Substitutions in an antibody Fv against acylphosphatase

The target was an acylphosphatase from Betaproteobacteria: MNSVLEARRLVISGQVQGVSFRAAMVTEARRHGARGWVRNLTGGQVEAVIGGSGETVALMIAWARRGPPAALVTQVLVEEAQPEALTDYEHFIQIASL

The starting antibody Fv was: VH: QVQLKQSDAELVKPGASVKISCKASGYDLTYDESHWVKQKPEQGLDWIGYIDTEFGDTKYNEKFKDKVTLTADKSSSTASMHLNSLTSEDSAVYFCKRPNPFFAYWGQGTTLTVSS VL: DILMTQSHKFMSTSVGDRVSITCKASQDINKHLAWYQQKPGRSPKVLIYSATSRYTGVPDRFTGSGSGTDFTLTISNVQSEDLTDYFCQQTKSSPKTFGVGTKLELK

Modelled complex:
């Protein structure tokens, strides 16, 4: 099966830091076989790059709009990303925050 | 400052087994991939495989699958490479490394010498 | 396995010159290619990732180019410390194979 690798960059706003958002996102990405990374931004947002099949990326975006139970997600900005933004990692990881 | 500290050089006899360790320090990473590379003198670099240090998933270069076993201990931030049934062909410098670009670090290398 | 070919094992150059080291993949790897520098007795260090992105702290004289199967590391204004070994690595699929290396030598 030849799947097209898709990549998207997300900027997630709301009450999304200090609510286990990044850890939950890594767990969710593992469940769906998504690649990429997640970090906190100085302004209070969570930033992620998600890679995978179109279906996997769509499932991850839908999850991000809800977030973990303690989160209050008010906006998810979604942009196209180039495949190289996924890095050389095989899995989805949490990286250093800004 | 991030560091990957590998265990000391080893001198071993043919037929023995050895463990080479790689301990990460200086960063907070909930999930990580420890990649391993072999370098013989005047030869190129051979990619051996990786282990996902959080979930324990592994992938091996077929060339090394019967020689190498990768393990990880999340609590100590240590990944280890076990080499069995050593021969002189296993004499090399072995590196652990992290994928690019985040935390793109290599350990200092561990020299393994297999000699009678 | 994806074979990575560096066609020149040795290249001669002079300080101040411009040199280009090539690397060819046996199949399309998009931009999943890294360039490493290795000095004798030391660990490799990354110069370029994703074919064209310079790693933090790497001097501007190092430039990566290419996509697909043909890749180039260009060193402008070669310095004496640049006279060492350079390896490419494909990072698209396992096994994450390396080129055999190119050694830059003083002419």
């Amino acid at each position: 099966m030849n799947s097209v690798l898709e990549a998207r960059r997300l900027v997630i706003s709301g009450q999304v830091q200090g609510v286990s958002f990044r850890a939950a996102m890594v767990t969710e990405a593992r469940r769906h076989g998504a690649r990429g990374w997640v970090r906190n931004l100085t302004g209070g947002q969570v930033e992620a790059v998600i890679g995978g099949s179109g279906e996997t990326v769509a499932l991850m975006i839908a999850w991000a709009r809800r977030g973990p139970p303690a989160a209050l997600v008010t906006q998810v900005l979604v942009e196209e990303a180039q495949p190289e933004a996924l890095t050389d990692y095989e899995h989805f990881i949490q990286i250093a925050s800004l | 400052q991030v560091q990957l500290k590998q265990s000391d050089a080893e001198l071993v006899k043919p037929g023995a087994s050895v463990k080479i360790s790689c301990k990460a320090s200086g960063y907070d990473l909930t999930y990580d991939e420890s990649h391993w590379v072999k370098q013989k003198p005047e030869q190129g670099l051979d990619w051996i495989g990786y282990i996902d240090t959080e979930f324990g998933d592994t992938k091996y270069n077929e060339k090394f699958k019967d020689k190498v076993t990768l393990t990880a201990d999340k609590s100590s931030s240590t990944a280890s490479m076990h080499l069995n049934s050593l021969t002189s062909e296993d004499s090399a410098v072995y590196f652990c490394k992290r994928p690019n670009p985040f935390f793109a670090y290599w350990g200092q290398g561990t020299t393994l010498t297999v000699s009678s | 396995d994806i074979l990575m070919t560096q066609s020149h094992k040795f290249m001669s150059t002079s300080v101040g010159d411009r040199v280009s080291i090539t690397c060819k993949a046996s199949q399309d790897i998009n931009k999943h290619l890294a360039w490493y520098q290795q000095k004798p007795g030391r660990s490799p260090k990354v110069l370029i990732y994703s074919a064209t992105s310079r790693y933090t702290g790497v001097p501007d004289r190092f430039t990566g180019s290419g996509s697909g199967t043909d890749f180039t590391l260009t060193i402008s204004n070669v310095q004496s410390e640049d006279l060492t070994d350079y390896f490419c690595q494909q990072t698209k699929s396992s096994p994450k194979t390396f080129g055999v290396g190119t050694k830059l030598e003083l002419k």

The starting site included the target's Val26 and Arg30, strand residues Trp37 and Ile93, and an acidic stretch holding Glu84, Asp88 and Glu90. Residues are numbered sequentially along each chain, not by an antibody scheme. Every structure and outcome here came from computation, with nothing measured at the bench.

Round 1. Tyrosine went in place of heavy-chain Glu33, which lay against target Tyr89 and Glu90 and hydrogen-bonded to His91 and the backbone of Glu90 and His91. What followed for predicted binding was severe impairment. No reliable pose emerged, but a bulky ring probably could not reproduce the carboxylate's hydrogen bonds.

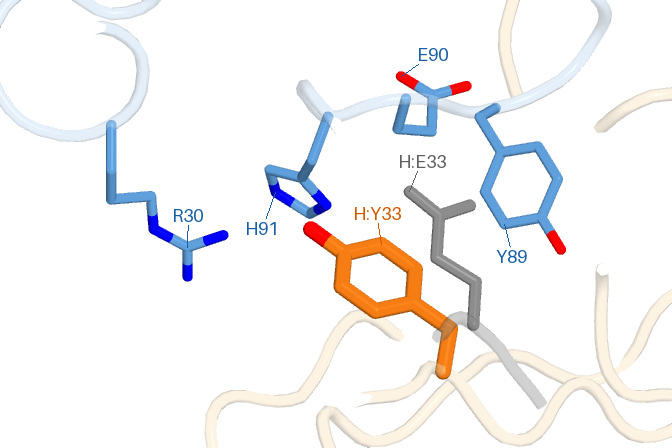
Tyrosine in place of heavy-chain Glu33, overlaid on the earlier pose near target Tyr89, Glu90 and His91, with the old side chain gray, the new orange and target residues blue. Here and below, any dashes link polar atoms that lie close in one sampled model; the text counts only contacts that most of the models share.

Round 2. Arginine went in place of light-chain Tyr49, a framework residue with no consistent target contact. The modelled effect was an improvement, and this variant became the current lead. Arg49 only grazed target Ala85 and Asp88, but the pose shifted, bringing heavy-chain Tyr31 against target Ala23 and Gln94 while some heavy-chain hydrogen bonds disappeared. Positive charge plausibly suited the acidic surface.

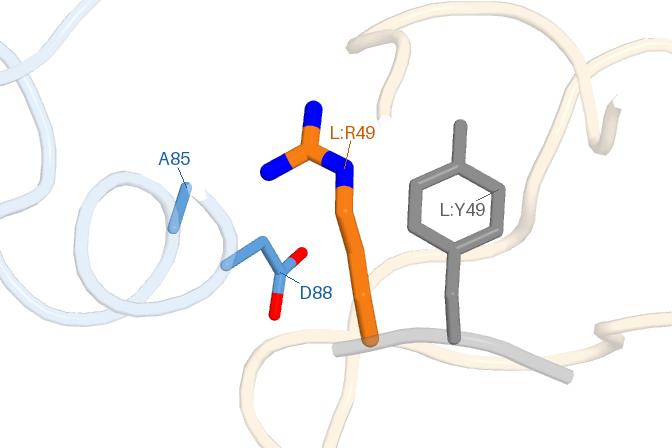
Arginine in place of light-chain Tyr49, with target Ala85 and Asp88.

Round 3. Leucine went in place of heavy-chain Glu33, which now touched target Tyr89, Glu90 and Ile93 and still bonded to the backbone of Glu90 and His91. Against the current lead, the computed outcome was a large loss. Leucine kept contact with Tyr89 and Ile93 but could not accept hydrogen bonds, suggesting that packing alone was insufficient here.

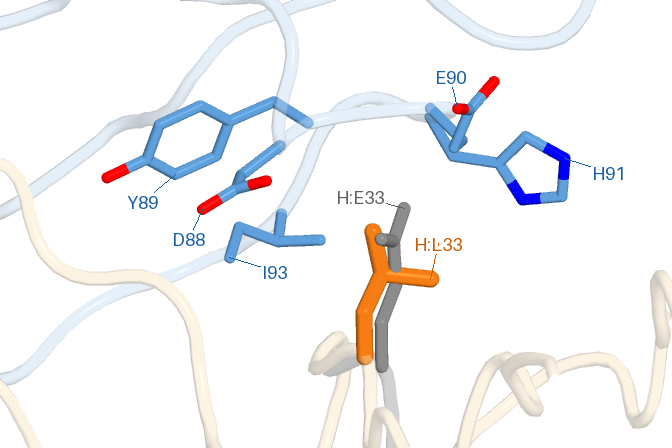
Leucine in place of heavy-chain Glu33, with target Tyr89, Glu90, His91 and Ile93.

Round 4. The heavy chain took tryptophan in place of Asp32, which skimmed target Ile93, and isoleucine in place of Pro101, which rested on target Trp37 and Ile95. The pair gave a much worse predicted binder. Trp32 reached Ile93 and Ile95, and Ile101 met Trp37 and Tyr89, but the pose moved and heavy-chain Tyr31 lost its hold on target Ala23, Val26 and the Gln94 backbone. Either larger residue may have displaced it.

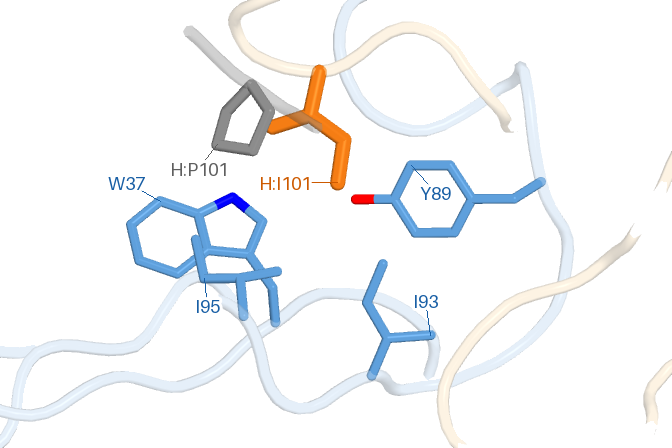
Isoleucine in place of heavy-chain Pro101, with target Trp37, Tyr89, Ile93 and Ile95.

Round 5. Leucine went in place of heavy-chain Tyr31, which touched target Ala23, Val26 and Gln94 and shared a backbone hydrogen bond with Gln94. In modelled binding, the variant was badly impaired. Leucine lost only Val26 directly, but heavy-chain Glu33 and Tyr50 also lost contacts with target Glu90. The longer aromatic side chain probably helped seat the heavy chain.

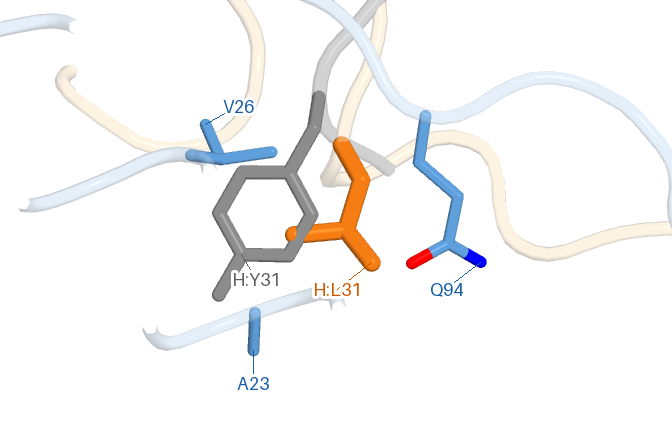
Leucine in place of heavy-chain Tyr31, with target Ala23, Val26 and Gln94.

Round 6. Tryptophan went in place of heavy-chain Phe55, which lay on target Arg30, and serine in place of light-chain Thr91, whose backbone bonded to target Thr87. With both made, the antibody was expected to bind better, and it became the current lead. The broader Trp55 ring covered Val26 as well as Arg30, while Ser91 added a side-chain hydrogen bond to Thr87. Either could have supplied the gain.

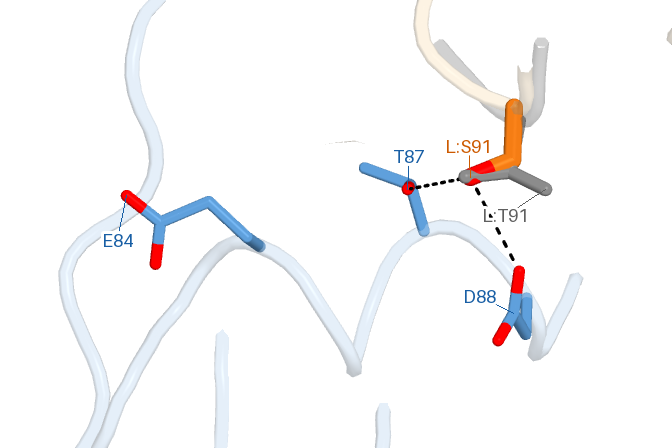
Serine in place of light-chain Thr91, with target Glu84, Thr87 and Asp88.

Round 7. Histidine went in place of heavy-chain Lys59, which made only glancing contact with target Glu90. The predicted consequence was marked impairment. Histidine held no lasting contact, and heavy-chain Glu33 came away from target Tyr89. Lysine's reach and charge may have mattered more than its slight contact suggested.

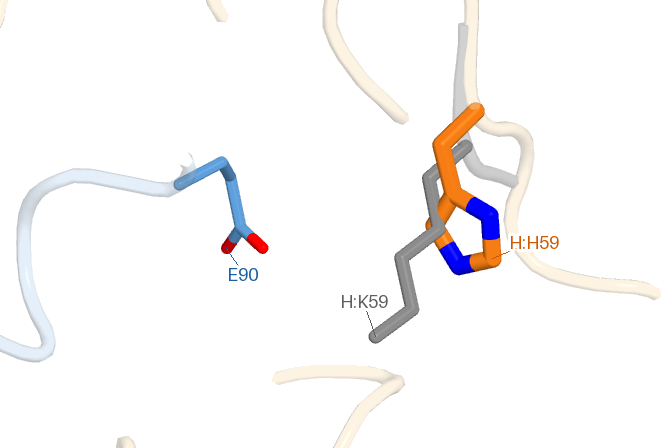
Histidine in place of heavy-chain Lys59, with target Glu90.

Round 8. The heavy chain took leucine in place of Tyr27, which touched target Ala96, and isoleucine in place of Glu33, still bonded to the target backbone at Glu90 and His91. The computed effect was a severe impairment, with no dependable pose. Losing the glutamate again was a likely cause, though the two substitutions could not be separated.

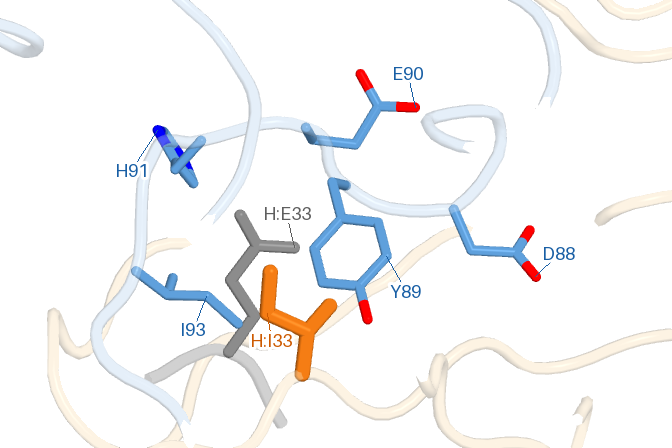
Isoleucine in place of heavy-chain Glu33, with target Tyr89, Glu90, His91 and Ile93.

Round 9. Tyrosine went in place of light-chain Ser50, which brushed target Gln82, Glu84 and Ala85. Relative to the current lead, the predicted outcome was a large loss. The ring settled on Glu84, while light-chain Lys31 lost contact with that residue. The added bulk may have crowded out a favorable positive neighbor.

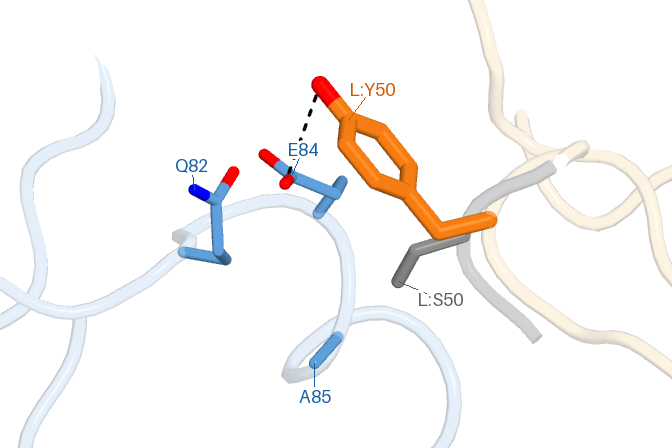
Tyrosine in place of light-chain Ser50, with target Gln82, Glu84 and Ala85.

Round 10. Glutamate went in place of heavy-chain Pro99, which sat against target Tyr89. This made a far worse binder in the model, and its pose was uncertain. The substitution could have loosened the loop, brought negative charge too close to target Asp88, or both.

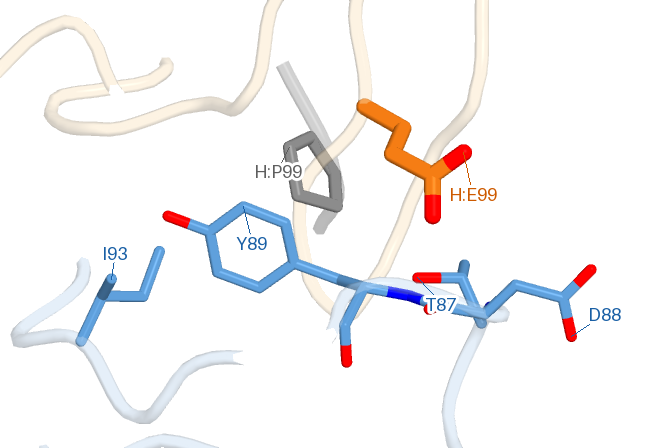
Glutamate in place of heavy-chain Pro99, with target Asp88 and Tyr89.

Round 11. Tryptophan went in place of heavy-chain Asp57, which formed a salt bridge with target Arg30, and glycine in place of light-chain Lys31, which touched target Glu84. In predicted binding, the variant was heavily impaired. No trustworthy pose showed why, although each substitution removed a charge complementary to the target.

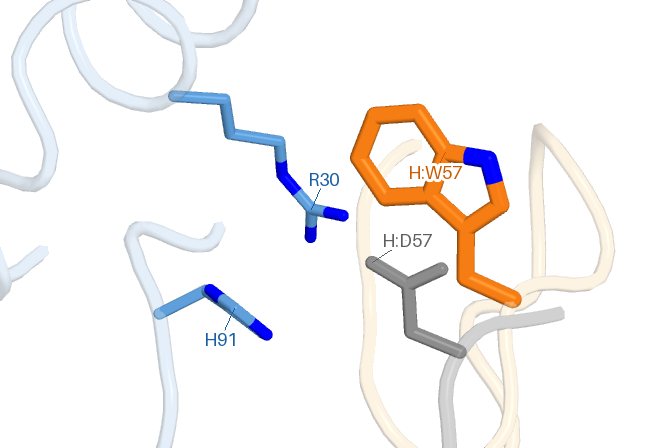
Tryptophan in place of heavy-chain Asp57, with target Arg30 and His91.

Round 12. Tyrosine went in place of heavy-chain Phe102, which contacted target Trp37, Arg39 and Ile95, and arginine in place of light-chain His32, which touched target Glu84 and Thr87 and hydrogen-bonded to the latter. So changed, the antibody was expected to bind much worse. Tyr102 lost Ile95, while Arg32 lost the hydrogen bond and approached target Arg35. Poorer packing and charge repulsion were both possible causes.

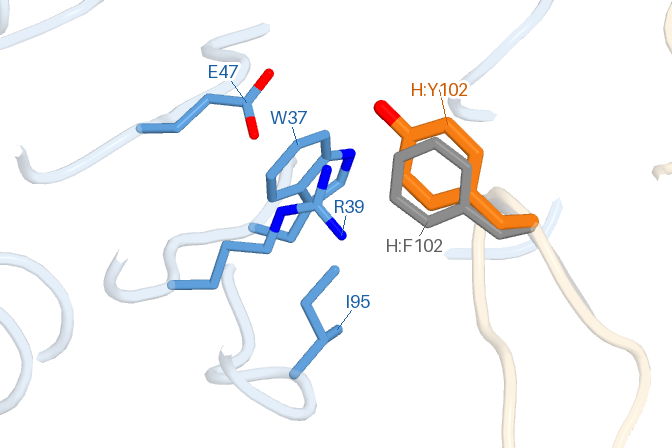
Tyrosine in place of heavy-chain Phe102, with target Trp37, Arg39 and Ile95.

Round 13. Asparagine went in place of heavy-chain Pro101, which lay on target Trp37 and Ile95, and histidine in place of light-chain Ser91, which bonded to target Thr87. What followed in the model was severe impairment. His91 kept its bonds and reached target Asp88. Asn101 traded its nonpolar contacts for a hydrogen bond to target Tyr89, and heavy-chain Phe102 lost Ile95. That lost packing may have been costly, though neither substitution was tried alone.

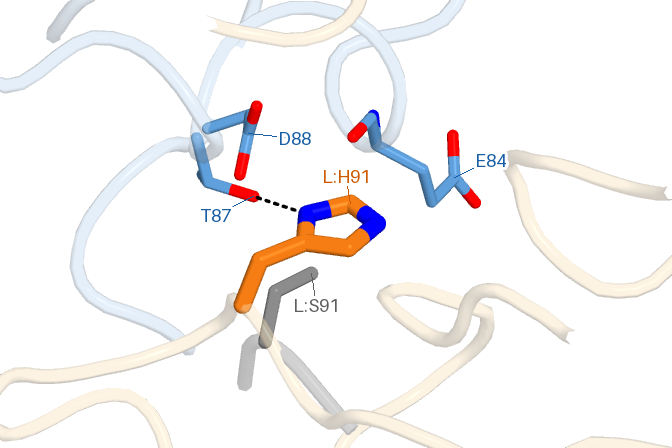
Histidine in place of light-chain Ser91, with target Glu84, Thr87 and Asp88.

Round 14. Glutamine went in place of heavy-chain Asp57, the salt-bridge partner of target Arg30. The predicted effect was about a wash, and the current lead was kept. Glutamine hydrogen-bonded to Arg30, so a neutral polar partner apparently sufficed.

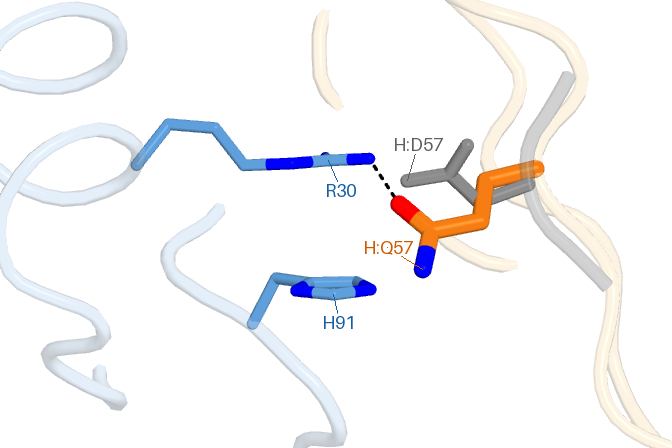
Glutamine in place of heavy-chain Asp57, with target Arg30 and His91.

Round 15. Tyrosine went in place of light-chain His32, which touched target Glu84 and Thr87 and hydrogen-bonded to Thr87. The computed outcome was a gain, making this variant the current lead. Tyrosine kept both contacts without the hydrogen bond. Light-chain Lys96 bonded to the Thr87 backbone and heavy-chain Pro99 reached target Asp88, though light-chain Ser91 lost its backbone bond. The larger, uncharged ring may have fitted this surface better.

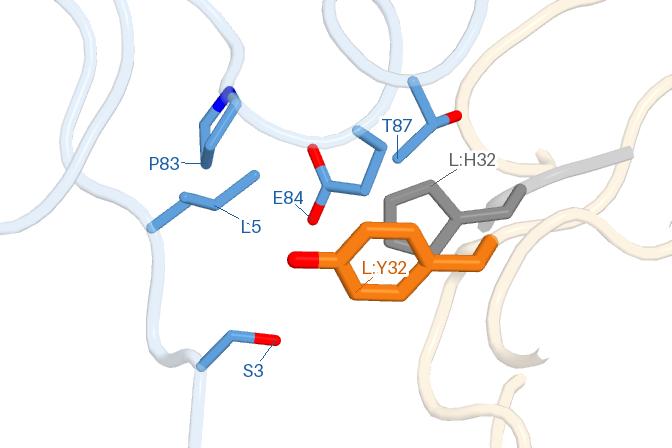
Tyrosine in place of light-chain His32, with target Pro83, Glu84 and Thr87.

Round 16. Tyrosine went back in place of light-chain Arg49, which by now formed a salt bridge with target Asp88. The result was a much worse predicted binder. Tyrosine rested on target Ala85, while heavy-chain Lys97 and light-chain Lys96 paired with Asp88. They apparently could not compensate, supporting the value of arginine at this position.

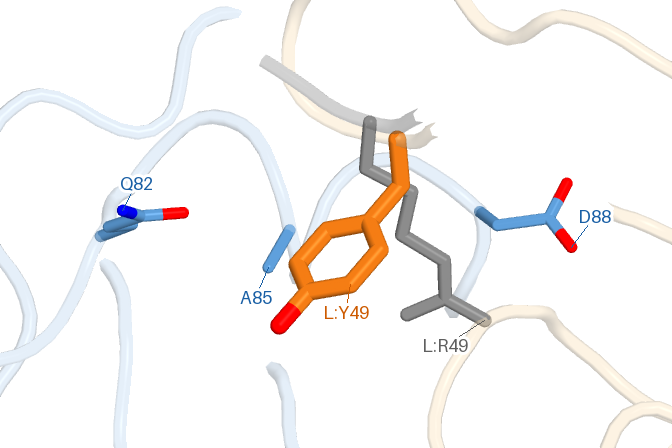
Tyrosine in place of light-chain Arg49, with target Gln82, Ala85 and Asp88.

The best design came from round 15 and carried heavy-chain Trp55 with light-chain Tyr32, Arg49 and Ser91. It had a confidently modelled interface and was predicted to bind far better than the start.

Its sequence was: VH: QVQLKQSDAELVKPGASVKISCKASGYDLTYDESHWVKQKPEQGLDWIGYIDTEWGDTKYNEKFKDKVTLTADKSSSTASMHLNSLTSEDSAVYFCKRPNPFFAYWGQGTTLTVSS VL: DILMTQSHKFMSTSVGDRVSITCKASQDINKYLAWYQQKPGRSPKVLIRSATSRYTGVPDRFTGSGSGTDFTLTISNVQSEDLTDYFCQQSKSSPKTFGVGTKLELK

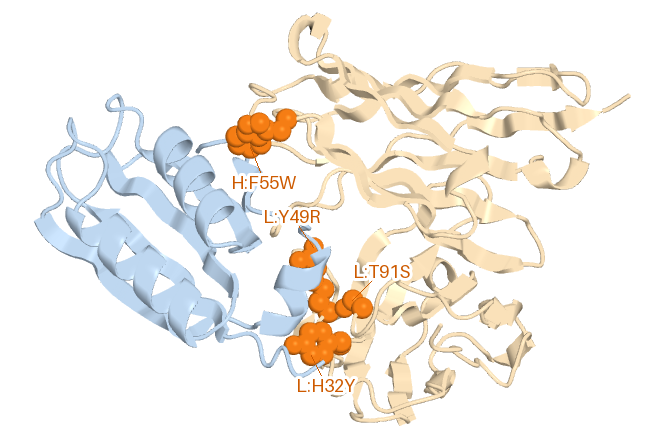
The final complex, with the target pale blue, the antibody pale orange and side chains that differ from the start as orange spheres.

Along the target's acidic stretch, the predictions favored positive partners: light-chain Arg49 for Asp88 and heavy-chain Lys59, which ended in a salt bridge, for Glu90. They also favored heavy-chain Glu33 to accept hydrogen bonds from the target backbone, tyrosine at light-chain 32 over Glu84 and Thr87, and a small residue at light-chain 50.

Elsewhere, they favored aromatic cover for target Ala23, Val26 and Arg30, supplied by heavy-chain Tyr31 and Trp55. Arg30 paired with heavy-chain Asp52 and accepted either aspartate or glutamine at heavy-chain 57. Heavy-chain Pro101 and Phe102 gave nonpolar cover to target Trp37 and Ile95, although both were only varied alongside other substitutions.

The predictions argued against hydrophobic replacements for heavy-chain Glu33, leucine at heavy-chain 31, glutamate at heavy-chain 99, bulk at light-chain 50 and, more tentatively, positive charge near target Arg35.